The nanobody covered a patch on a VOC family protein from Paenibacillus where an arginine-rich helix lay beside several strands bearing aliphatic and aromatic side chains.

Target sequence: MEFHHIGMAVNNIKQYYNNYLMLFGFNEITPIKILESQKVKIAYAINNQGVKIELIEALDETSPAYNVLRRRNGGLYHLGFTTPELLKDIEMLKQIGFRVVSLGEDVAFLLAPTMELYELVED

Starting nanobody sequence: QVQLQESGGGLVQAGGSLRLSCAASGTISNIDLMGWYRQAPGKERELVAGILFGDLTTYADSVKSRFTISRDNAKNTVYLQMNSLKPEDTAVYYCAAHRLFFGGPSYWGQGTQVTVSS

Folding the sequences together gives this model.
């Protein structure tokens, strides 16, 4: 597994990027992409060391990101990793106390025993 | 400061049902996960069911399809519906509330005993 991104729920991707992340050296942002299955818009803000912040804006009230926004006005909520063997890594993590929160074709969200939210993305 | 009050435990015969309630009060705006843990004698405390961000649920494999977690936001209350109870479900059940990330505090109820007789 390799570290990929830090997930952050925001009310508006461009506004948060321009107002805050650019001040901290995140001078690149990817085009906004709509993920219909998750009901979100996303973009990656990237610094010169390759660190990625995934900015996540809810499309509507049915998005998991909307609940993060509603409950605590957004913020950091998950760590994202890539894996070549998603199902294998899920089973290993379950053996040490992780719990599956959601499972898609190429993506899983898991809750650590210490209550951190992890995203695994199959590459 | 968050206070958690459990209710609904007790003695039930195998195959029966119980519904646990956990009412939250205090400064609950920063709570991301509410859930139920259990601890049987001689065992470690385990997460049984959780509800994240108000609507995403997770379950331990041993209770999947038998237990259902739900919430009532108007009452700030989380429920655990426990069906098809087995003697192995006998434990003290704790309600917990967690803030994810940044080392935020965790809050625990005092626990409620669930005893399932054969």
């Amino acid at each position: 597994m390799e570290f990929h991104h830090i997930g952050m729920a925001v009310n508006n991707i461009k506004q948060y990027y321009n107002n805050y992340l650019m001040l901290f050296g995140f001078n690149e942002i990817t085009p906004i992409k709509i993920l219909e299955s998750q009901k979100v818009k996303i973009a990656y803000a990237i610094n010169n060391q390759g660190v990625k912040i995934e900015l996540i804006e809810a499309l509507d009230e049915t998005s998991p990101a909307y609940n993060v926004l509603r409950r605590r006005n957004g913020g950091l909520y998950h760590l994202g990793f890539t894996t070549p063997e998603l199902l294998k890594d899920i089973e290993m993590l379950k053996q040490i106390g992780f719990r599956v929160v959601s499972l898609g074709e190429d993506v899983a969200f898991l809750l650590a025993p210490t209550m951190e939210l992890y995203e695994l993305v199959e590459d | 400061q968050v206070q958690l009050q459990e209710s609904g435990g007790g003695l039930v015969q195998a195959g029966g049902s119980l519904r646990l309630s956990c009412a939250a009060s205090g400064t609950i705006s920063n709570i991301d996960l509410m859930g139920w843990y259990r601890q049987a004698p001689g065992k470690e405390r385990e997460l049984v069911a959780g509800i994240l961000f108000g609507d995403l649920t997770t379950y331990a494999d041993s209770v999947k399809s038998r237990f259902t977690i739900s919430r009532d936001n108007a009452k700030n209350t989380v429920y655990l519906q426990m069906n098809s109870l087995k003697p192995e479900d006998t434990a003290v059940y704790y309600c917990a509330a967690h803030r994810l990330f940044f080392g935020g505090p965790s809050y625990w109820g005092q626990g409620t005993q669930v005893t399932v007789s054969s």

Every structure and outcome here came from prediction, not measurement. Residues are numbered sequentially along each chain, not by an antibody scheme. Each design carried substitutions in the nanobody and was built on, and compared with, the running best. At first this was the starting nanobody, which could not be placed reliably on the target.

The first design put isoleucine in place of Leu52 and arginine in place of Tyr59 in CDR2, and isoleucine in place of Leu100 in CDR3. It scored about level with the start and was not kept. Its placement was still uncertain, leaving no contacts to interpret.

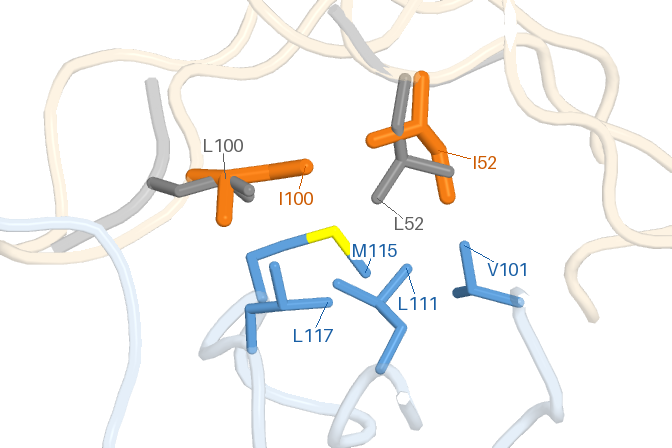
Isoleucines (new, orange) in place of Leu52 and Leu100 (old, gray), with target Val101, Leu111, Met115 and Leu117 (blue). Dashes in these pictures mark polar contacts in a single prediction; the text counts only contacts that most of the models share.

In CDR1 came arginine in place of Ile28, valine in place of Ile31 and proline in place of Asp32. This design ranked worse than the start, with no dependable structure to explain why.

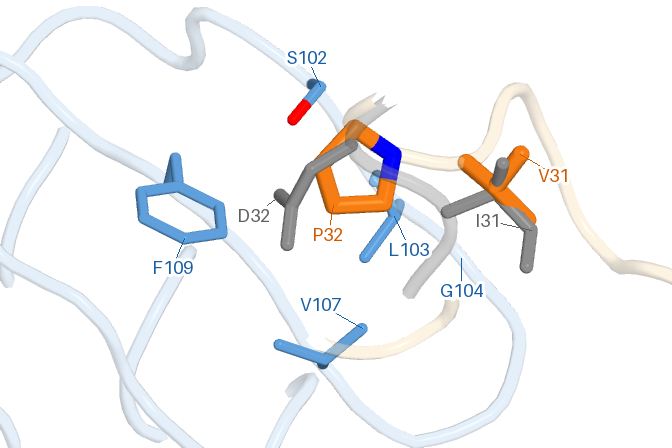
Valine in place of Ile31 and proline in place of Asp32, the old nanobody overlaid on the new pose, with target Leu103, Val107 and Phe109.

Isoleucine in place of Asp32 was tried alone. It scored below the start, again without a settled position. The aspartate apparently offered something that a hydrophobic side chain could not.

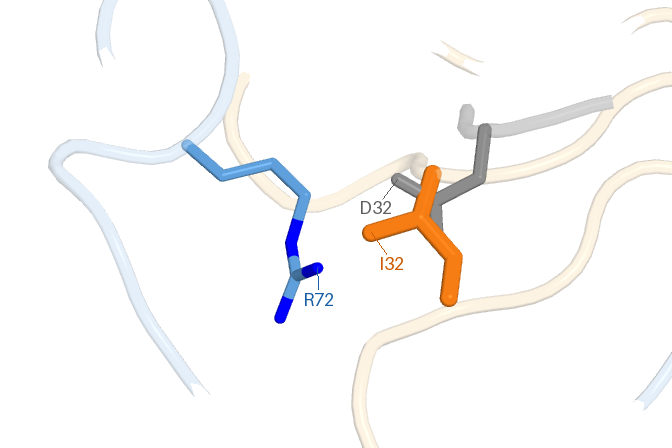
Isoleucine in place of Asp32, with target Arg72.

Phenylalanine in place of Leu33, also in CDR1, came out ahead and became the running best. The nanobody now had a credible position, with its Phe33 resting on target Leu111 and Met115. The broad ring probably covered this hydrophobic pair more fully than leucine could.

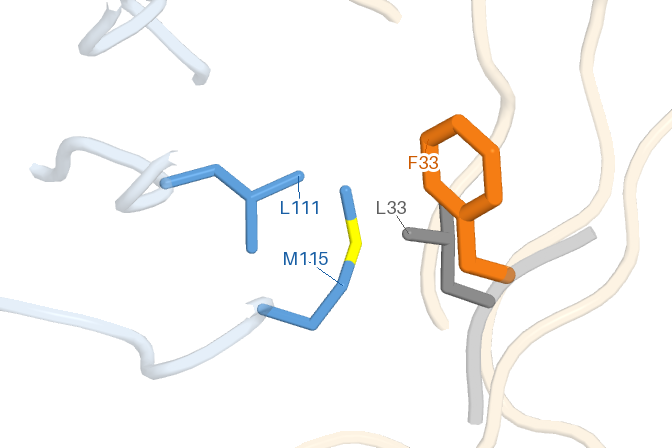
Phenylalanine in place of Leu33, with target Leu111 and Met115.

The next design had glutamate in place of Asp32, tyrosine in place of Phe33 and lysine in place of Thr57. On the target, the aspartate had formed a salt bridge with Arg72, the ring had covered Leu111 and Met115, and the threonine had grazed Val100 and Val101. The design ranked far worse and lost its defined placement. A longer acid or a hydroxyl on a greasy patch might have fitted poorly, but neither was isolated.

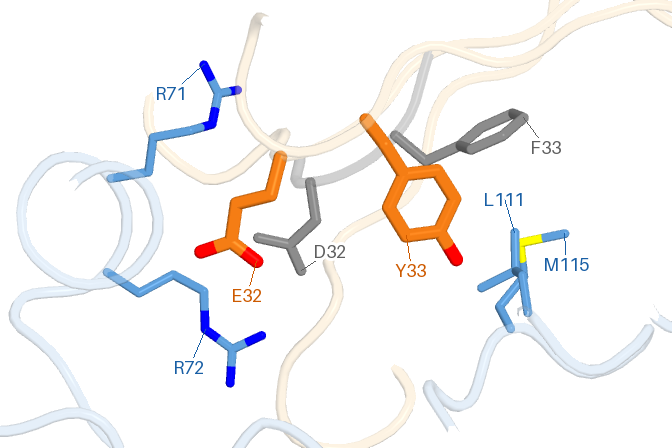
Glutamate in place of Asp32 and tyrosine in place of Phe33, overlaid on the earlier pose, with target Arg71, Arg72, Leu111 and Met115.

Threonine in place of Ile28 altered a CDR1 residue that only brushed target Arg71. The ranking was essentially unchanged, and the running best stood. Threonine made the same faint contact, suggesting an undemanding position, although nanobody Asp55 lost a hydrogen bond to target Asn67.

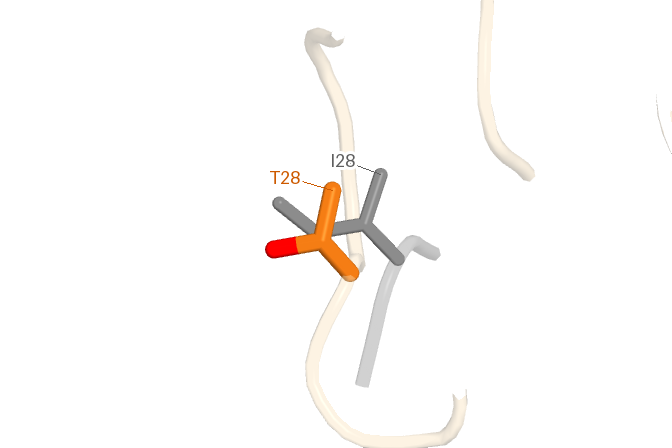
Threonine in place of Ile28, with no target residue near enough to draw.

Another design combined tyrosine in place of Ile31, tyrosine in place of Phe53 and valine in place of Asp55. Ile31 had made a backbone hydrogen bond to target Arg71. In CDR2, Phe53 had lain against target Val68 and Tyr77, and both its backbone and Asp55 had bonded to target Asn67. The combination was predicted to stabilize the complex and was kept. Tyr53 preserved the old ring's contacts and joined Val55 on target Pro64, while Tyr31 merely skimmed target Arg71. Nanobody Phe101 gained target Leu117, and Leu52 left target Leu111. Added nonpolar contact may have outweighed the lost hydrogen bonds.

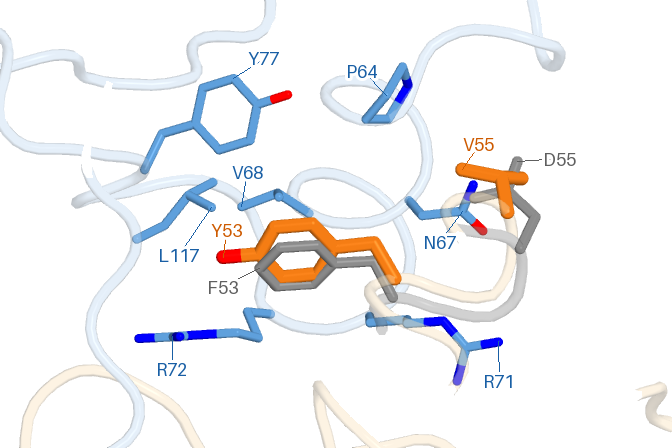
Tyrosine in place of Phe53 and valine in place of Asp55, with target Pro64, Asn67, Val68 and Tyr77.

Then came phenylalanine in place of Tyr31, phenylalanine in place of Leu100 and threonine in place of Phe102. Leu100 had sat on target Leu111 and Met115, while the other two lightly touched target Arg71 and Glu116, respectively. The design scored far below the running best and could not be placed with confidence. A ring at position 100 may have crowded a patch already shared with nanobody Phe33.

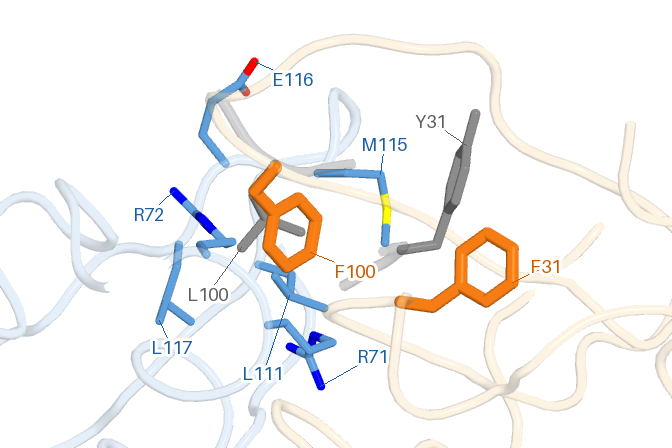
Phenylalanines in place of Tyr31 and Leu100, with target Arg71, Leu111 and Met115.

Histidine in place of Ser29 was tried with isoleucine in place of Leu52 and valine in place of Thr58. The serine's backbone had bonded to target Arg71, and the leucine had met target Val101 and Leu117. The threonine had touched target Val101 and bonded to the backbone of Val100. This design ranked better and was carried forward. His29 only grazed target Arg71, but Ile52 lay on target Val101 and Leu111, and Val58 on target Arg99 and Val101. Nanobody Tyr53 gained target Leu117 and a hydrogen bond to the backbone of target Tyr77, and Phe102 reached target Arg72. The beta-branched side chains plausibly seated CDR2 better, although Ile52 had brought no evident gain in the first design.

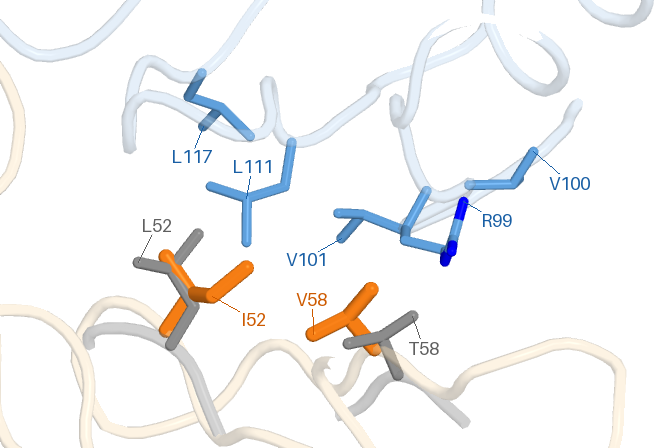
Isoleucine in place of Leu52 and valine in place of Thr58, with target Arg99, Val101 and Leu111.

Asparagine in place of His29 was combined with leucine in place of Phe33 and lysine in place of Phe101. The histidine had just reached target Arg71, and Phe33 had rested on target Leu111 and Met115. Phe101, in CDR3, had nestled among target Leu76, Tyr77, His78, Leu79, Glu116 and Leu117, its backbone hydrogen-bonded to that of target Met115. The design was expected to hurt greatly, and no dependable placement emerged. Leucine undid an earlier gain, and a charged lysine was probably ill suited to the ring's pocket, but their shares could not be separated.

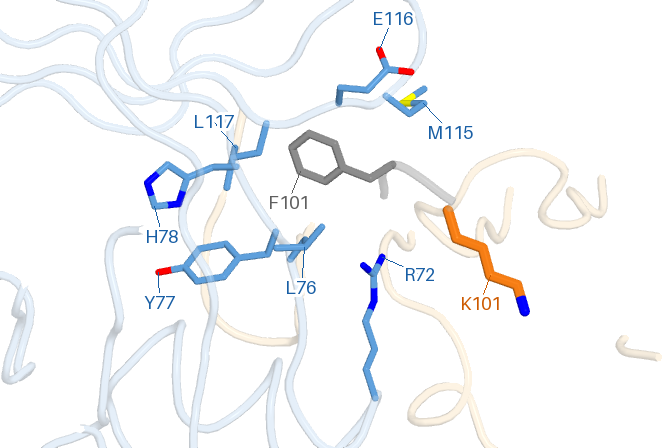
Lysine in place of Phe101, with target Leu76, Tyr77, His78, Met115 and Leu117.

Threonine in place of Ile28 returned, alongside proline in place of Arg99 and glutamate in place of Phe102 in CDR3. The isoleucine had brushed target Arg71, the arginine had brushed target Met115, and the ring had leaned on target Arg72 and Leu76. The set was expected to help and became the running best. Nanobody Glu102 and Asp32 both gained salt bridges to target Arg71, which no longer lay close to the nanobody's own Arg71. Pro99 lightly touched target Arg71 and Met115, and Thr28, neutral earlier, made no lasting contact. Better charge matching with the basic helix was a likely reason.

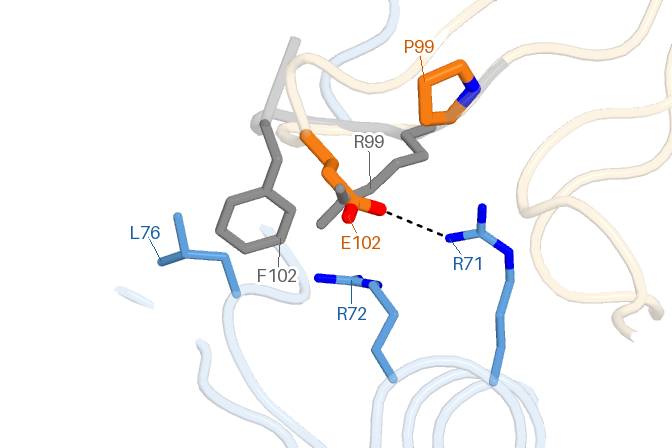
Proline in place of Arg99 and glutamate in place of Phe102, with target Arg71, Arg72 and Leu76.

The next design had leucine in place of Phe33, phenylalanine in place of Tyr53 and aspartate in place of Gly54. On the target, the first had covered Leu111 and Met115, the second had spanned Pro64, Val68, Tyr77 and Leu117, and the third had just reached Asn67. It came out far behind. Asp54 formed salt bridges with target Arg70 and Arg71, but nanobody Asp32 lost its bridge to the latter. Leu33 scarcely reached its patch, and Phe53 lost target Leu117 and the bond to the Tyr77 backbone. New charge pairs apparently could not repay these losses.

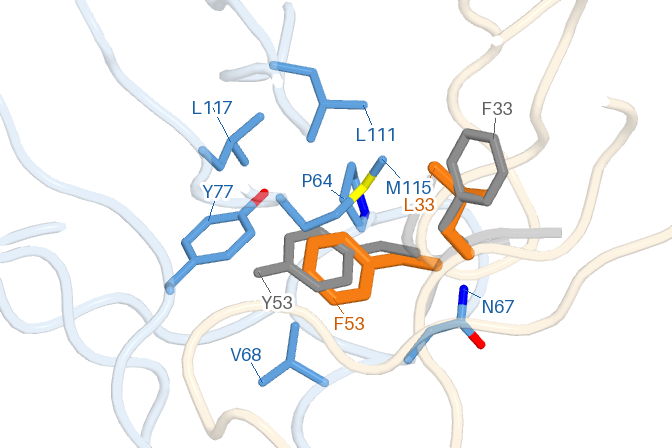
Leucine in place of Phe33 and phenylalanine in place of Tyr53, with target Tyr77, Leu111, Met115 and Leu117.

Serine in place of Asp32, histidine in place of Tyr53 and leucine in place of Phe101 followed. Asp32 had paired with target Arg71 and Arg72, Tyr53 had bridged helix and strands, and Phe101 had occupied the pocket around target Tyr77 and Leu117. The design ranked far worse, with no trustworthy placement. Removing a charge and two well-packed rings left several possible causes.

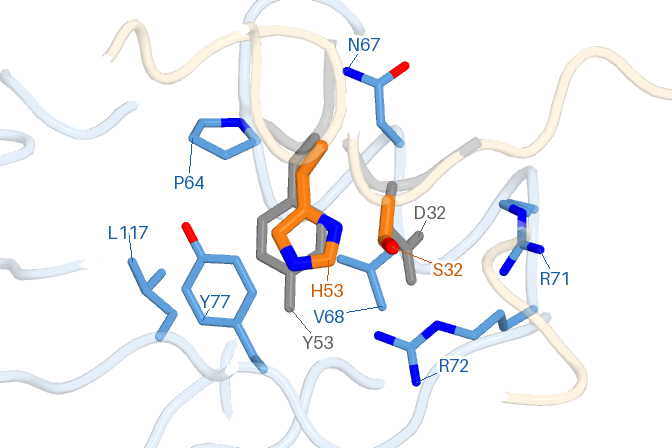
Serine in place of Asp32 and histidine in place of Tyr53, overlaid on the earlier pose, with target Arg71, Arg72 and Tyr77.

Another design put tyrosine in place of Asp32, threonine in place of Val55 and alanine in place of Leu100. Their target partners had been, respectively, the two arginines, Pro64, and Leu111 with Met115. It was predicted to destabilize the complex greatly, and its position became uncertain. Lost charge pairing and reduced hydrophobic cover could both have contributed.

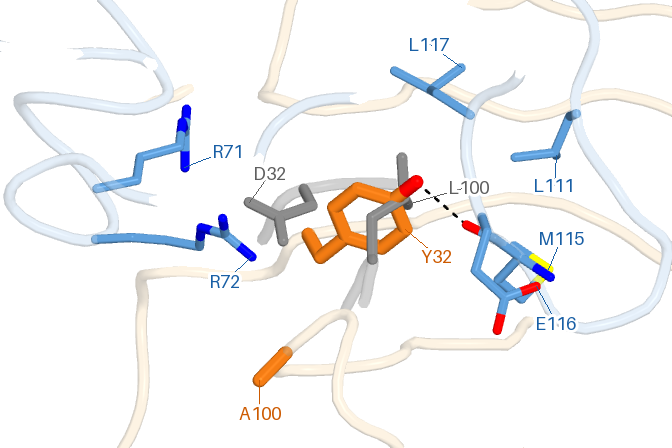
Tyrosine in place of Asp32 and alanine in place of Leu100, with target Arg71, Arg72, Leu111 and Met115.

Asparagine in place of Phe101 changed only the ring lodged among the target's strands. It scored far below the running best. Asn101 kept the main-chain hydrogen bond with target Met115 and added bonds to the backbones of target Tyr77 and Leu117, but the ring's packing was gone. This pocket seemed to need nonpolar bulk, and hydrogen bonds often gain little because they replace bonds to water.

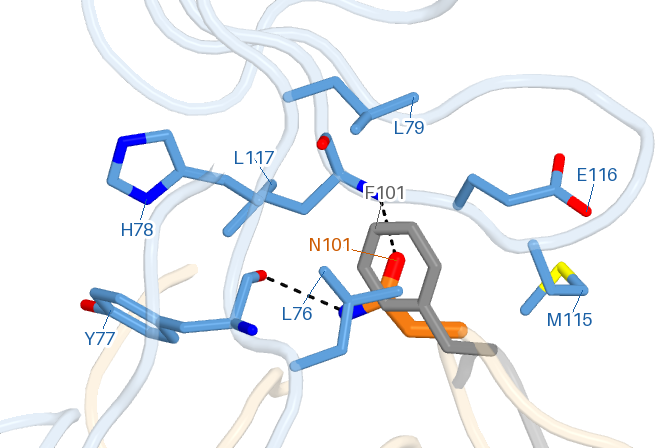
Asparagine in place of Phe101, with target Leu76, Tyr77, Met115 and Leu117.

Next were arginine in place of Asn30, leucine in place of Tyr59 and histidine in place of Phe101. The asparagine's backbone had bonded to target Arg71, the tyrosine had skimmed target Arg99, and the phenylalanine had filled its pocket. The set was expected to hurt badly and gave no reliable structure. Histidine may have been too polar for the pocket, and the basic helix may have repelled arginine.

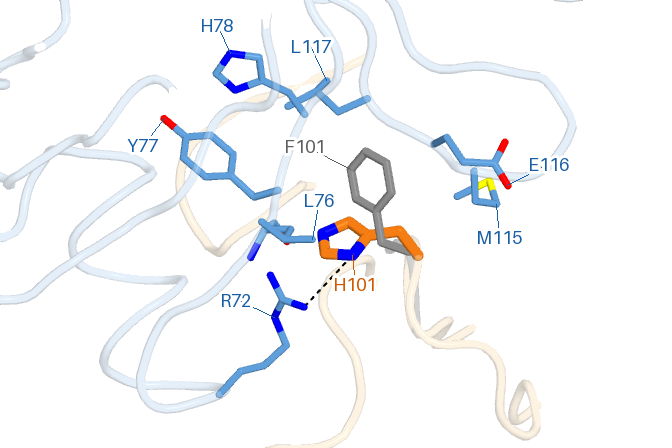
Histidine in place of Phe101, with target Leu76, Tyr77, His78 and Leu117.

Tyrosine in place of Asn30 came with tryptophan in place of Thr57 and aspartate in place of Pro99. Beyond the asparagine's backbone bond, the old residues had made only glancing contacts, with target Val101, Arg71 and Met115. The design ranked far worse. Tyr30 lay against target Arg71, Trp57 hardly engaged the target, and Asp99 found no steady partner. Nanobody Asp32 lost its salt bridge to that arginine, perhaps because the new tyrosine competed for it.

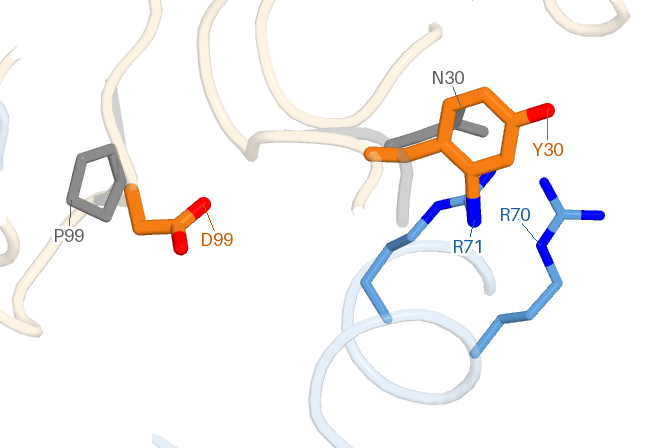
Tyrosine in place of Asn30 and aspartate in place of Pro99, with target Arg70 and Arg71.

Valine in place of Phe33 changed only the residue covering target Leu111 and Met115. It came out far behind, and the nanobody no longer had a clear position. Like leucine, valine was probably too small to do the ring's work.

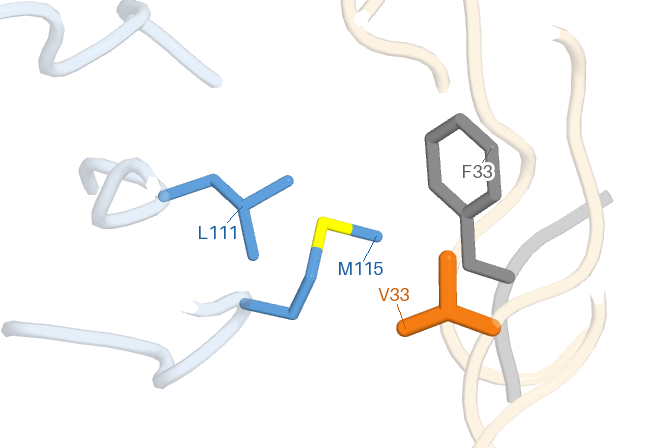
Valine in place of Phe33, with target Leu111 and Met115.

The overall best design carried Thr28, His29, Tyr31, Phe33, Ile52, Tyr53, Val55, Val58, Pro99 and Glu102. It ranked far better than the start, though its predicted interface was only moderately confident.

Its sequence: QVQLQESGGGLVQAGGSLRLSCAASGTTHNYDFMGWYRQAPGKERELVAGIIYGVLTVYADSVKSRFTISRDNAKNTVYLQMNSLKPEDTAVYYCAAHPLFEGGPSYWGQGTQVTVSS

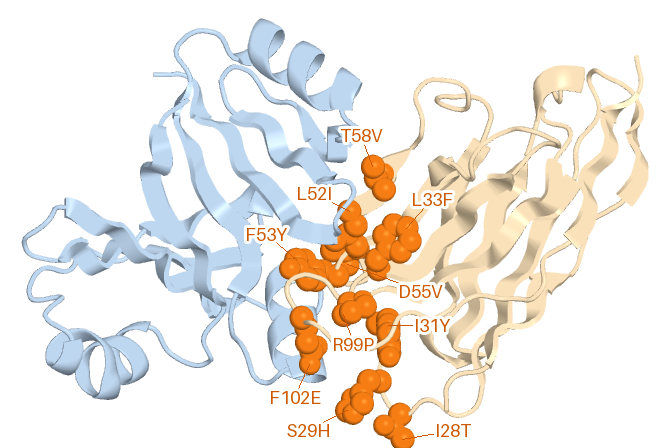
The whole final complex, with the target pale blue, the nanobody pale orange and side chains that differ from the start as orange spheres.

Against this target, the predictions favored a hydrophobic core with an acidic edge. The clearest needs, each shown by single substitutions, were phenylalanine at nanobody position 33, over target Leu111 and Met115, and phenylalanine at 101, in the pocket around target Tyr77 and Leu117. Combined substitutions gave less direct support for tyrosine at 53, with its hydrogen bond to the target backbone, and for aliphatic side chains at 52, 55, 58 and 100. They also favored acids at nanobody positions 32 and 102, facing the helix that bore target Arg71 and Arg72. The predictions disfavored smaller or more polar replacements for the key rings, and designs that disturbed the salt bridges of nanobody Asp32, even when new polar contacts appeared in exchange.